# Reshaping a nanobody against a cupin domain

The nanobody covers a patch of beta strands and adjoining loops on a cupin domain-containing protein from Verrucomicrobiota. This surface offers polar side chains, exposed backbone and hydrophobic groups. All structures and binding outcomes here are computed, not measured.

Target sequence: MNTLLSPTEPGHLSLLAPVATTTHGIVSRAVITTPALRLTLFHFAVGQELSEHTSKARAIVQILTGGCRFTVNGTAHELRAGDLLAMPPRAPHSVFATEAFSMLLTQITEPAATETAAPAATAAPSAR

Starting nanobody: QVQLVESGGGVVQPGRSLRLSCAASGFTSGILQMGWYRQAPGKQRELVARIAVKSGRTNYADSVKGRFTISRDNSKNTMYLQMNSLKPEDTAVYYCAAFSVDEDGPFYRYWGQGTQVTVSS

Computed backbone of the complex, before any changes:
Amino acid sequence: MNTLLSPTEPGHLSLLAPVATTTHGIVSRAVITTPALRLTLFHFAVGQELSEHTSKARAIVQILTGGCRFTVNGTAHELRAGDLLAMPPRAPHSVFATEAFSMLLTQITEPAATETAAPAATAAPSAR
Amino acid sequence: QVQLVESGGGVVQPGRSLRLSCAASGFTSGILQMGWYRQAPGKQRELVARIAVKSGRTNYADSVKGRFTISRDNSKNTMYLQMNSLKPEDTAVYYCAAFSVDEDGPFYRYWGQGTQVTVSS
Repeated sequence: MNTLLSPTEPGHLSLLAPVATTTHGIVSRAVITTPALRLTLFHFAVGQELSEHTSKARAIVQILTGGCRFTVNGTAHELRAGDLLAMPPRAPHSVFATEAFSMLLTQITEPAATETAAPAATAAPSAR
Repeated sequence: QVQLVESGGGVVQPGRSLRLSCAASGFTSGILQMGWYRQAPGKQRELVARIAVKSGRTNYADSVKGRFTISRDNSKNTMYLQMNSLKPEDTAVYYCAAFSVDEDGPFYRYWGQGTQVTVSS
């Protein structure tokens, strides 16, 4: 997979540069990938949706243009350009484009949890 | 092994209907979205219809609105395209596609091998 920036050399790009999208589509582009870090640039046409899912990574979403409804742990957040959303690992989330929008997704792989962080509280949930 | 297998294509007269199916298997992570694309000879592949897998929300190309309906079986990873009032312009190879996320972070788009739909008098 080709990335827009090298993980081993200095570089820059404009996150607001025009990106060709197809009508009714979602475009994703890997910006940079290292063992600990993944940056992905998304462009959504209006009305597009990514269904609810989880990820092992801690994630930060930054809305660059337009707006969306971003749902995390069942709570909807109406986000616009300039807004940032942080998600802990394994939080269920979904995205709906209320207008054409773009976002930068930063995913961080954290070290394995320590013994003191292992939860004993699993009364109902199956997701850990 | 991720697989998308299309079926239901064929040769039909204008005005008739066909129903396409796409069976998805081998996904270990979340399928976020599925859709149908088509490619006529000498043309670029184009989006026909998309469905968000959890909500069922759909989107259609203008050229098929009101004639085609995308749907998904909630109990299976199977997607359908009901194509009514078919026109010669709908002649194409139809591809199933899925957009998914791996639990380690990367996003992937997968394609089936295609099924031929031919609409002719």

Numbering runs sequentially along each chain rather than following an antibody scheme. Each round alters the working design, the best so far, and is judged against it. CDR1, CDR2 and CDR3 are the nanobody's binding loops.

## Round 1

Problem: Would you expect P106A, in CDR3, to loosen the binder's hold?

Solution: No, the predicted hold tightens. Binder Pro106 rests against target Arg38, which alanine only grazes, and polar links to target Gly47, Ser51 and Lys56 disappear elsewhere. These contacts do not explain the gain, though removing proline's rigid ring may relax the loop. P106A is carried forward.

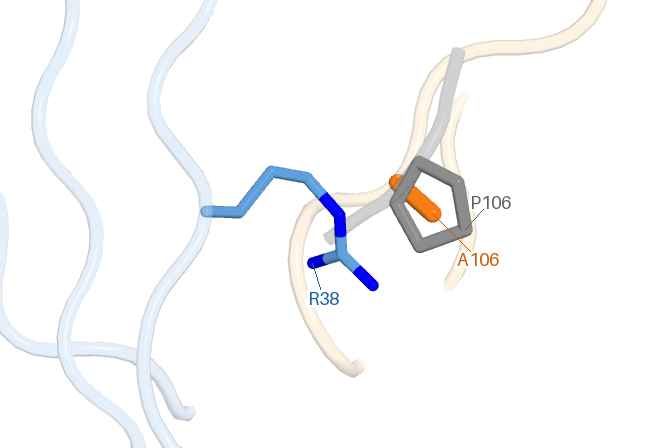
P106A beside target Arg38, with the old side chain gray, the new one orange and target residues blue. Each close-up shows one of several predicted models, with close polar atoms joined by dashes; some don't hold up in repeat predictions, and the text doesn't count them.

## Round 2

Problem: Does F107Y, in CDR3, improve complementarity at the interface?

Solution: No, modelled binding is about the same. Binder Phe107 lies against target Phe42 and Leu105. Tyrosine keeps that packing and adds contact and a hydrogen bond with target His53. The cost of taking its hydroxyl out of water may cancel the benefit. Phenylalanine stays.

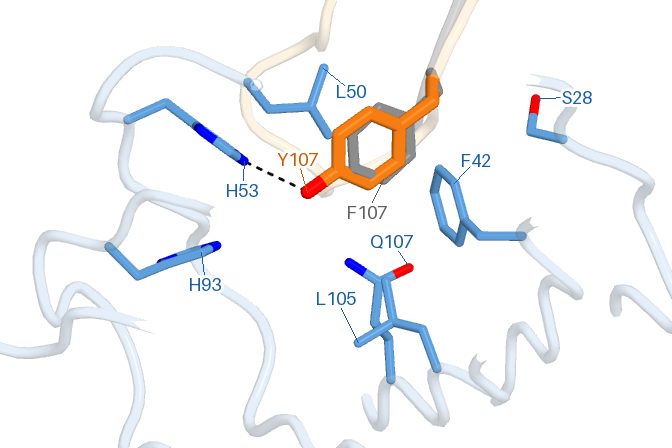
F107Y with target Phe42, Leu50, His53 and Leu105.

## Round 3

Problem: Is R50Y/F99V/V101Q worse at binding than the working design?

Solution: Yes, it is predicted to be worse. In CDR2, Tyr50 trades arginine's hydrogen bond to target Gln48 for one to the target's Gly47 backbone. In CDR3, the smaller Val99 keeps target Leu50 but loses Phe42, while polar Gln101 only brushes target His53, where valine packed. The binder shifts, and its Glu103 separates from target Lys56. Poorer hydrophobic packing may contribute, but no replacement can be singled out. None is kept.

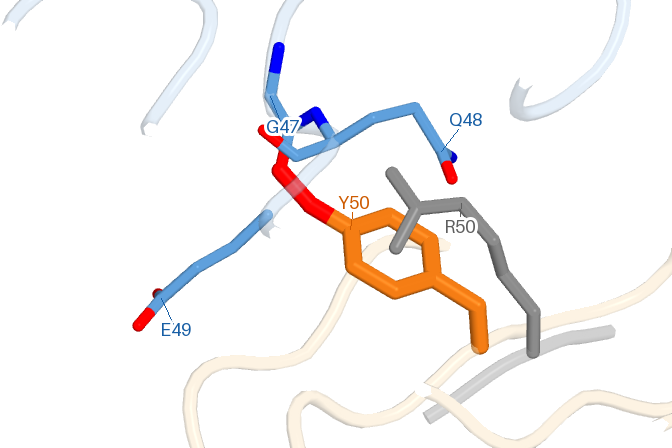
R50Y with target Gly47, Gln48 and Glu49.

## Round 4

Problem: How does A106V/F107Y/R109P affect recognition of the target?

Solution: Predicted recognition suffers. Binder Val106 sits more fully against target Arg38, and binder Tyr107 again bonds to target His53, but Pro109 in CDR3 loses arginine's hydrogen bond to the target's Ile26 backbone. Since F107Y alone is neutral, the cost probably comes from the other replacements or the combination. The set is dropped.

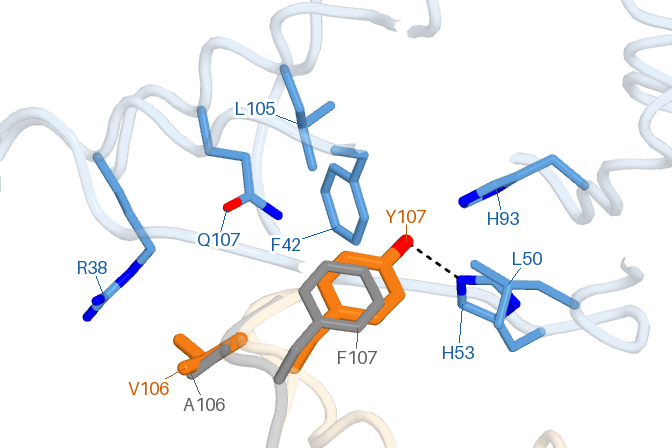
F107Y and A106V with target Arg38, Phe42, His53 and Leu105.

## Round 5

Problem: Is binding gained or reduced with V101I, in CDR3?

Solution: Neither; computed binding is essentially unchanged. Both branched side chains lean on target His53. Binder Leu32 regains a backbone hydrogen bond with target Ser51, while binder Glu103 loses its backbone bond and packing with target Lys56. These changes may offset each other. Valine stays.

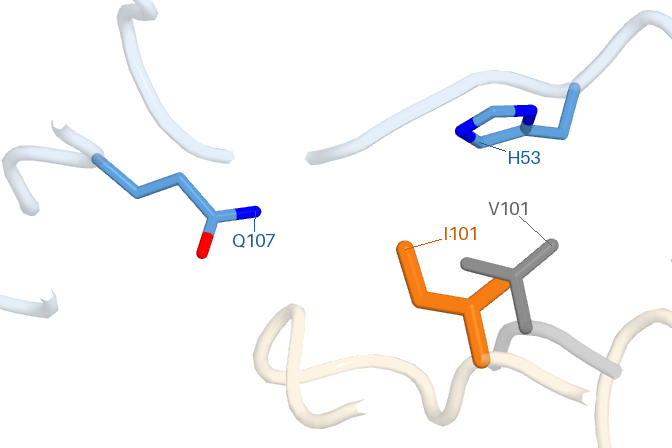
V101I with target His53 and Gln107.

## Round 6

Problem: Would you expect R109D to loosen the hold?

Solution: No, the predicted hold is much the same. Binder Arg109 hydrogen-bonds to the target's Ile26 backbone, whereas aspartate merely skims target Ser28. Neither that bond nor the positive charge seems essential. Arginine stays.

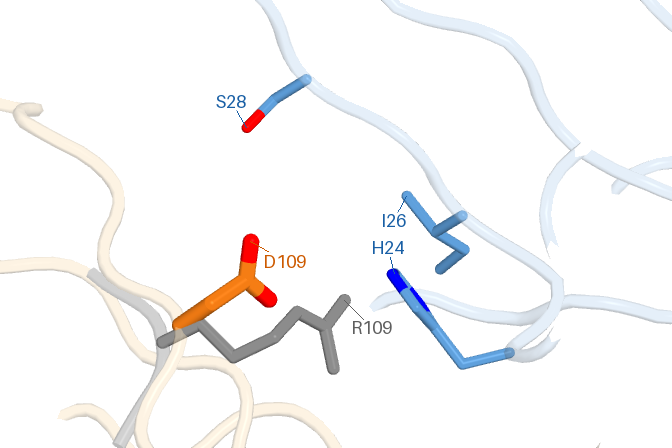
R109D with target His24, Ile26 and Ser28.

## Round 7

Problem: Does Q33E/R50K/A52I improve complementarity?

Solution: Yes, predicted binding improves. In CDR1, Glu33 gives up glutamine's hydrogen bonds to target Gln48 and the Glu49 backbone. In CDR2, Lys50 keeps the bond to target Gln48 without arginine's packing, and Ile52 takes alanine's place against target Glu49.

Elsewhere, binder Asp104 gains a backbone hydrogen bond to target Ser55 and binder Phe107 meets target Leu50. Binder Leu32 leaves that leucine, and backbone bonds to target Ser51 are lost. Isoleucine may fill space better, or CDR3 may settle better, but the credit belongs to the set. All three are carried forward.

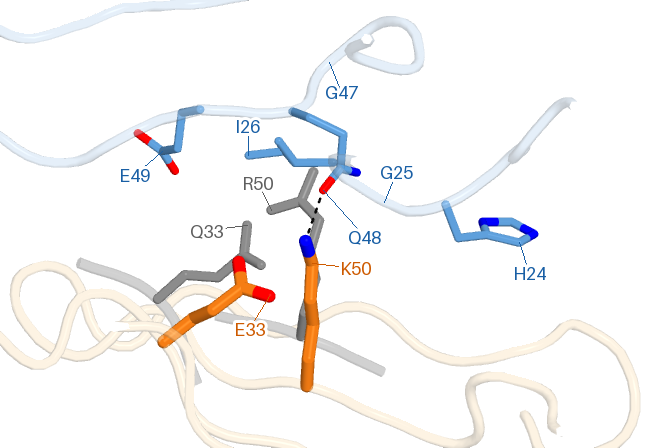
R50K and Q33E with target His24, Gln48 and Glu49.

## Round 8

Problem: Is V101I, made in this new setting, worse at binding than the working design?

Solution: Yes, modelled binding is worse. Isoleucine still meets target His53, but binder Asp104 loses its backbone bond to target Ser55. The extra bulk may disturb a loop arrangement that was absent in round 5. Valine stays.

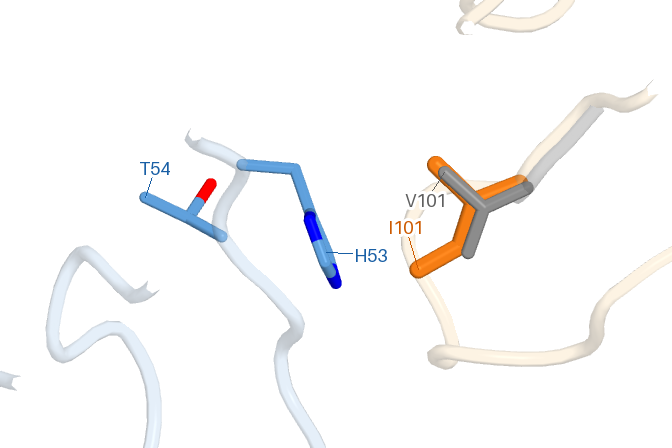
V101I with target His53 and Thr54.

## Round 9

Problem: What does R57G/F99K/A106L do to recognition?

Solution: Predicted recognition suffers badly, and the variant cannot be placed reliably on the target. In the working design, Arg57 in CDR2 forms a salt bridge with target Glu49, while binder Phe99 and Ala106 lie against target Leu50 and Arg38 respectively. Removing the bridge, putting charge beside leucine or crowding the loop could each contribute. None of the replacements is kept.

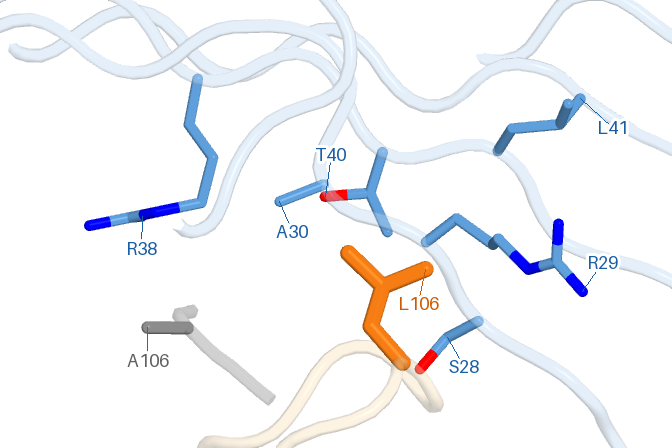
A106L laid onto the earlier design's pose, near target Ser28, Arg38 and Thr40.

## Round 10

Problem: Is binding gained or reduced with R57N?

Solution: Neither, as far as the prediction can tell. The binder's salt bridge to target Glu49 becomes a hydrogen bond from asparagine, suggesting that a neutral donor serves this carboxylate about as well. Arginine stays.

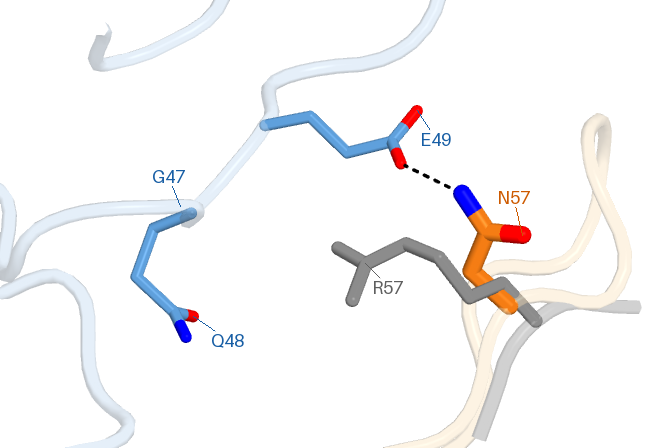
R57N with target Gly47, Gln48 and Glu49.

## Round 11

Problem: Would you expect N59F, in CDR2, to loosen the hold?

Solution: No, the hold is predicted to tighten. Binder Asn59 hardly reaches target Gln48, whereas phenylalanine settles against both Gln48 and His24 of the target. Binder Lys50 also gains a hydrogen bond to that histidine's backbone. Polar side chains have flat faces too, and the broad ring probably covers surface that asparagine leaves open. N59F is carried forward.

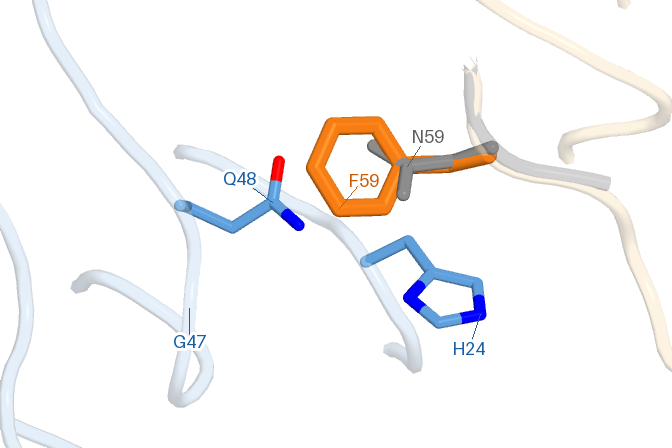
N59F with target His24, Gly47 and Gln48.

## Round 12

Problem: With binder Phe59 in place, does V101I improve complementarity?

Solution: No, computed binding worsens. Contact with target His53 persists, but binder Asp104 again loses its bond to target Ser55. Binder Lys50 and Arg57 also lose their bonds to the target backbone at His24 and Gly47, although the arginine gains packing against target Glu49. A small increase in bulk seems to be felt across the interface. Valine stays.

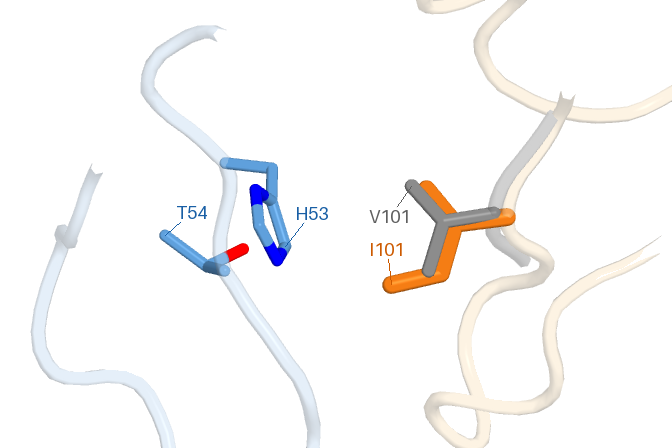
V101I beside target His53 and Thr54.

## Round 13

Problem: Is F107Y now worse at binding than the working design?

Solution: No, it is predicted to be roughly equivalent. Tyrosine preserves phenylalanine's packing with target Phe42 and Leu50, adds target His53 and Leu105, and hydrogen-bonds to the histidine. As in round 2, extra contacts bring no clear advantage. Phenylalanine stays.

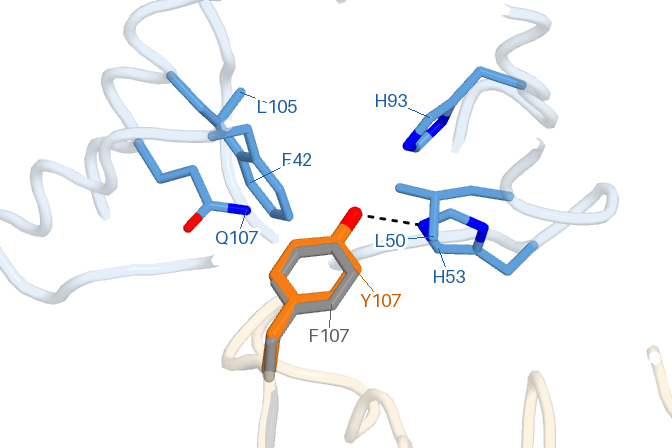
F107Y among target Phe42, Leu50, His53 and Leu105.

## Round 14

Problem: How does recognition respond to K50D/R57I/V101L?

Solution: Modelled recognition falls sharply, with no dependable bound arrangement to inspect. Aspartate cannot donate binder Lys50's hydrogen bonds to target His24 and Gln48. Isoleucine cannot reproduce binder Arg57's polar links to target Gly47 and Glu49, and leucine changes the shape offered to target His53. Any of these could matter, and the set is dropped.

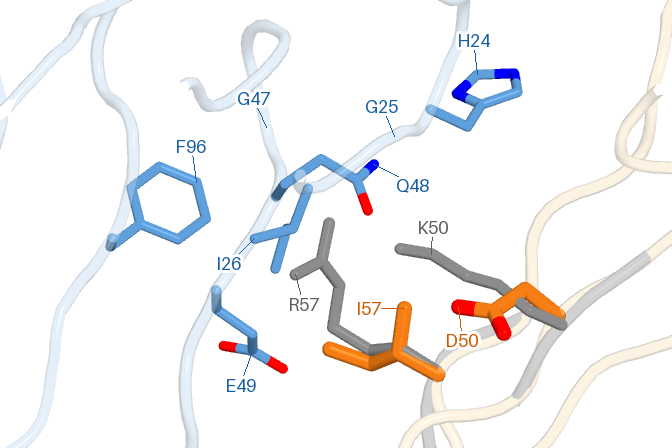
K50D and R57I laid onto the earlier design's pose, with target His24, Gly47, Gln48 and Glu49.

## Round 15

Problem: Is binding gained or reduced with G26P, in CDR1?

Solution: Neither; predicted binding stays about level. Neither glycine nor proline makes lasting contact with the target, which probably explains why stiffening the backbone here matters little. Glycine stays.

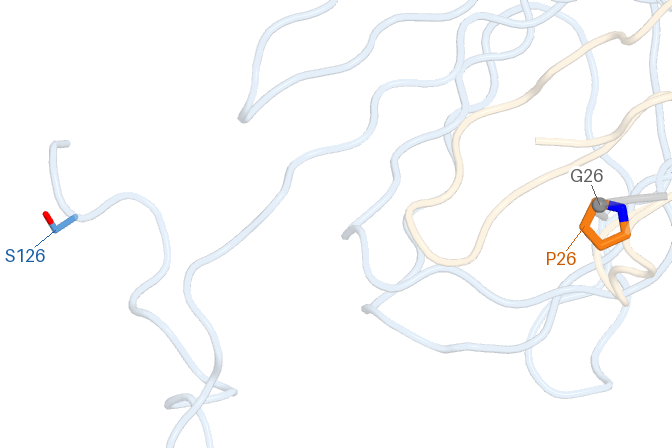
G26P with target Ser126.

## Round 16

Problem: Would you expect K50R to loosen the hold?

Solution: Yes, the predicted hold loosens greatly. Arginine keeps the hydrogen bond to target Gln48 but loses lysine's bond to the target's His24 backbone, while binder Leu32 gains contact with target His53. The charge is the same, so shape is the likelier cause. Arginine does reach that backbone in the starting design, so its broader tip may fit poorly only among the altered neighbours. Lysine stays.

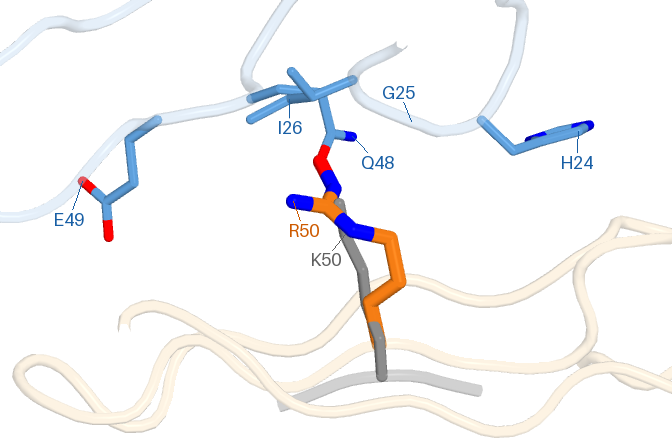
K50R with target His24, Gln48 and Glu49.

## Round 17

Problem: Does E103R, in CDR3, improve complementarity?

Solution: No, computed binding is about unchanged. Binder Glu103's salt bridge and packing with target Lys56 vanish, but the hydrogen bond between their backbones survives. Tolerance of a charge reversal suggests that this salt bridge contributes little. Glutamate stays.

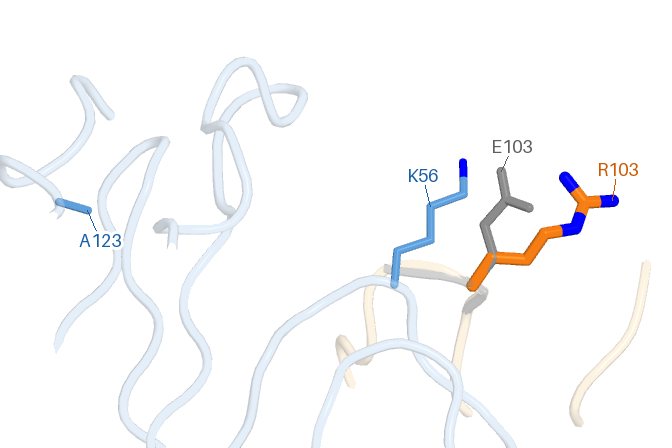
E103R with target Lys56 and Ala123.

## Round 18

Problem: Is F59H/D104T/F107E worse at binding than the working design?

Solution: Yes, it is predicted to be far worse, and its placement is too uncertain to read contacts from. Histidine offers a more polar ring to target His24 and Gln48. Threonine could alter the backbone that bonds to target Ser55, and glutamate substitutes charge for the ring against target Phe42 and Leu50. The last looks chemically costly but is not tested alone. None is kept.

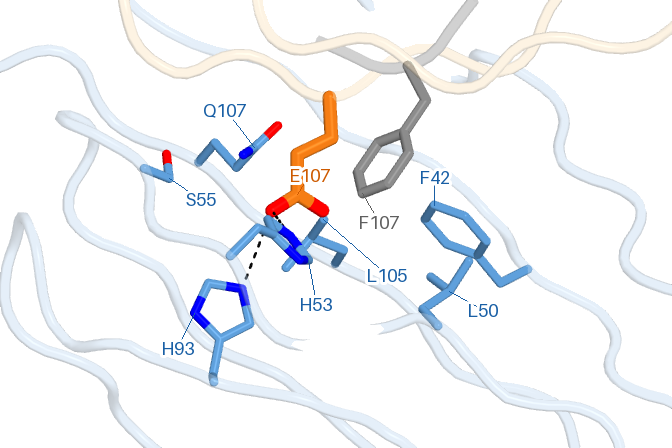
F107E with target Phe42, Leu50, His53 and Leu105.

## The resulting design

The best design overall comes from round 11 and carries Q33E/R50K/A52I/N59F/P106A. It is predicted to bind far better than the start, with a confidently modelled interface.

Final nanobody: QVQLVESGGGVVQPGRSLRLSCAASGFTSGILEMGWYRQAPGKQRELVAKIIVKSGRTFYADSVKGRFTISRDNSKNTMYLQMNSLKPEDTAVYYCAAFSVDEDGAFYRYWGQGTQVTVSS

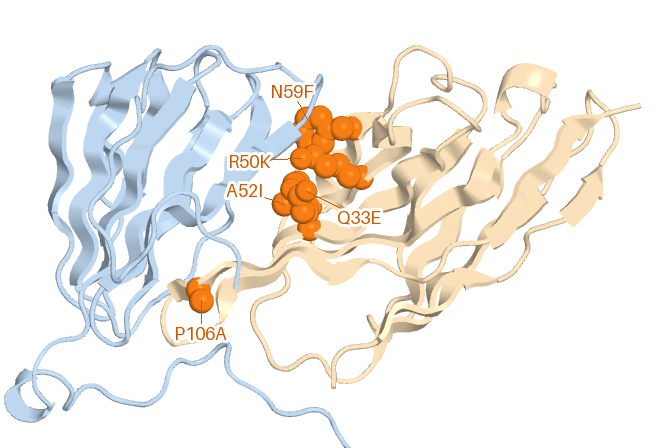
The final complex, with the target pale blue, the binder pale orange and side chains that differ from the start as orange spheres.

## What this target wants

Around target His24 and Gly47 to Glu49, the predictions favor a CDR2 that combines packing with hydrogen-bond donors. The clearest evidence supports an aromatic ring at binder position 59 and, in that setting, lysine rather than arginine at 50. Binder Ile52 and Glu33 are supported only as part of a set, and position 57 accepts either arginine or asparagine as a partner for target Glu49.

Over target Phe42, Leu50 and His53, the predictions favor keeping a hydrophobic CDR3 face: phenylalanine at binder position 99, compact valine at 101, and phenylalanine or tyrosine at 107. Alanine is preferred to proline at binder position 106, beside target Arg38. The loop's backbone bonds to target Ser55 and Lys56 appear worth preserving, while the charges at binder positions 103 and 109 seem to matter little.

The predictions argue against enlarging binder Val101 in the final setting. They also discourage putting charge on the hydrophobic face or stripping donors from CDR2, though those warnings rest on combined replacements.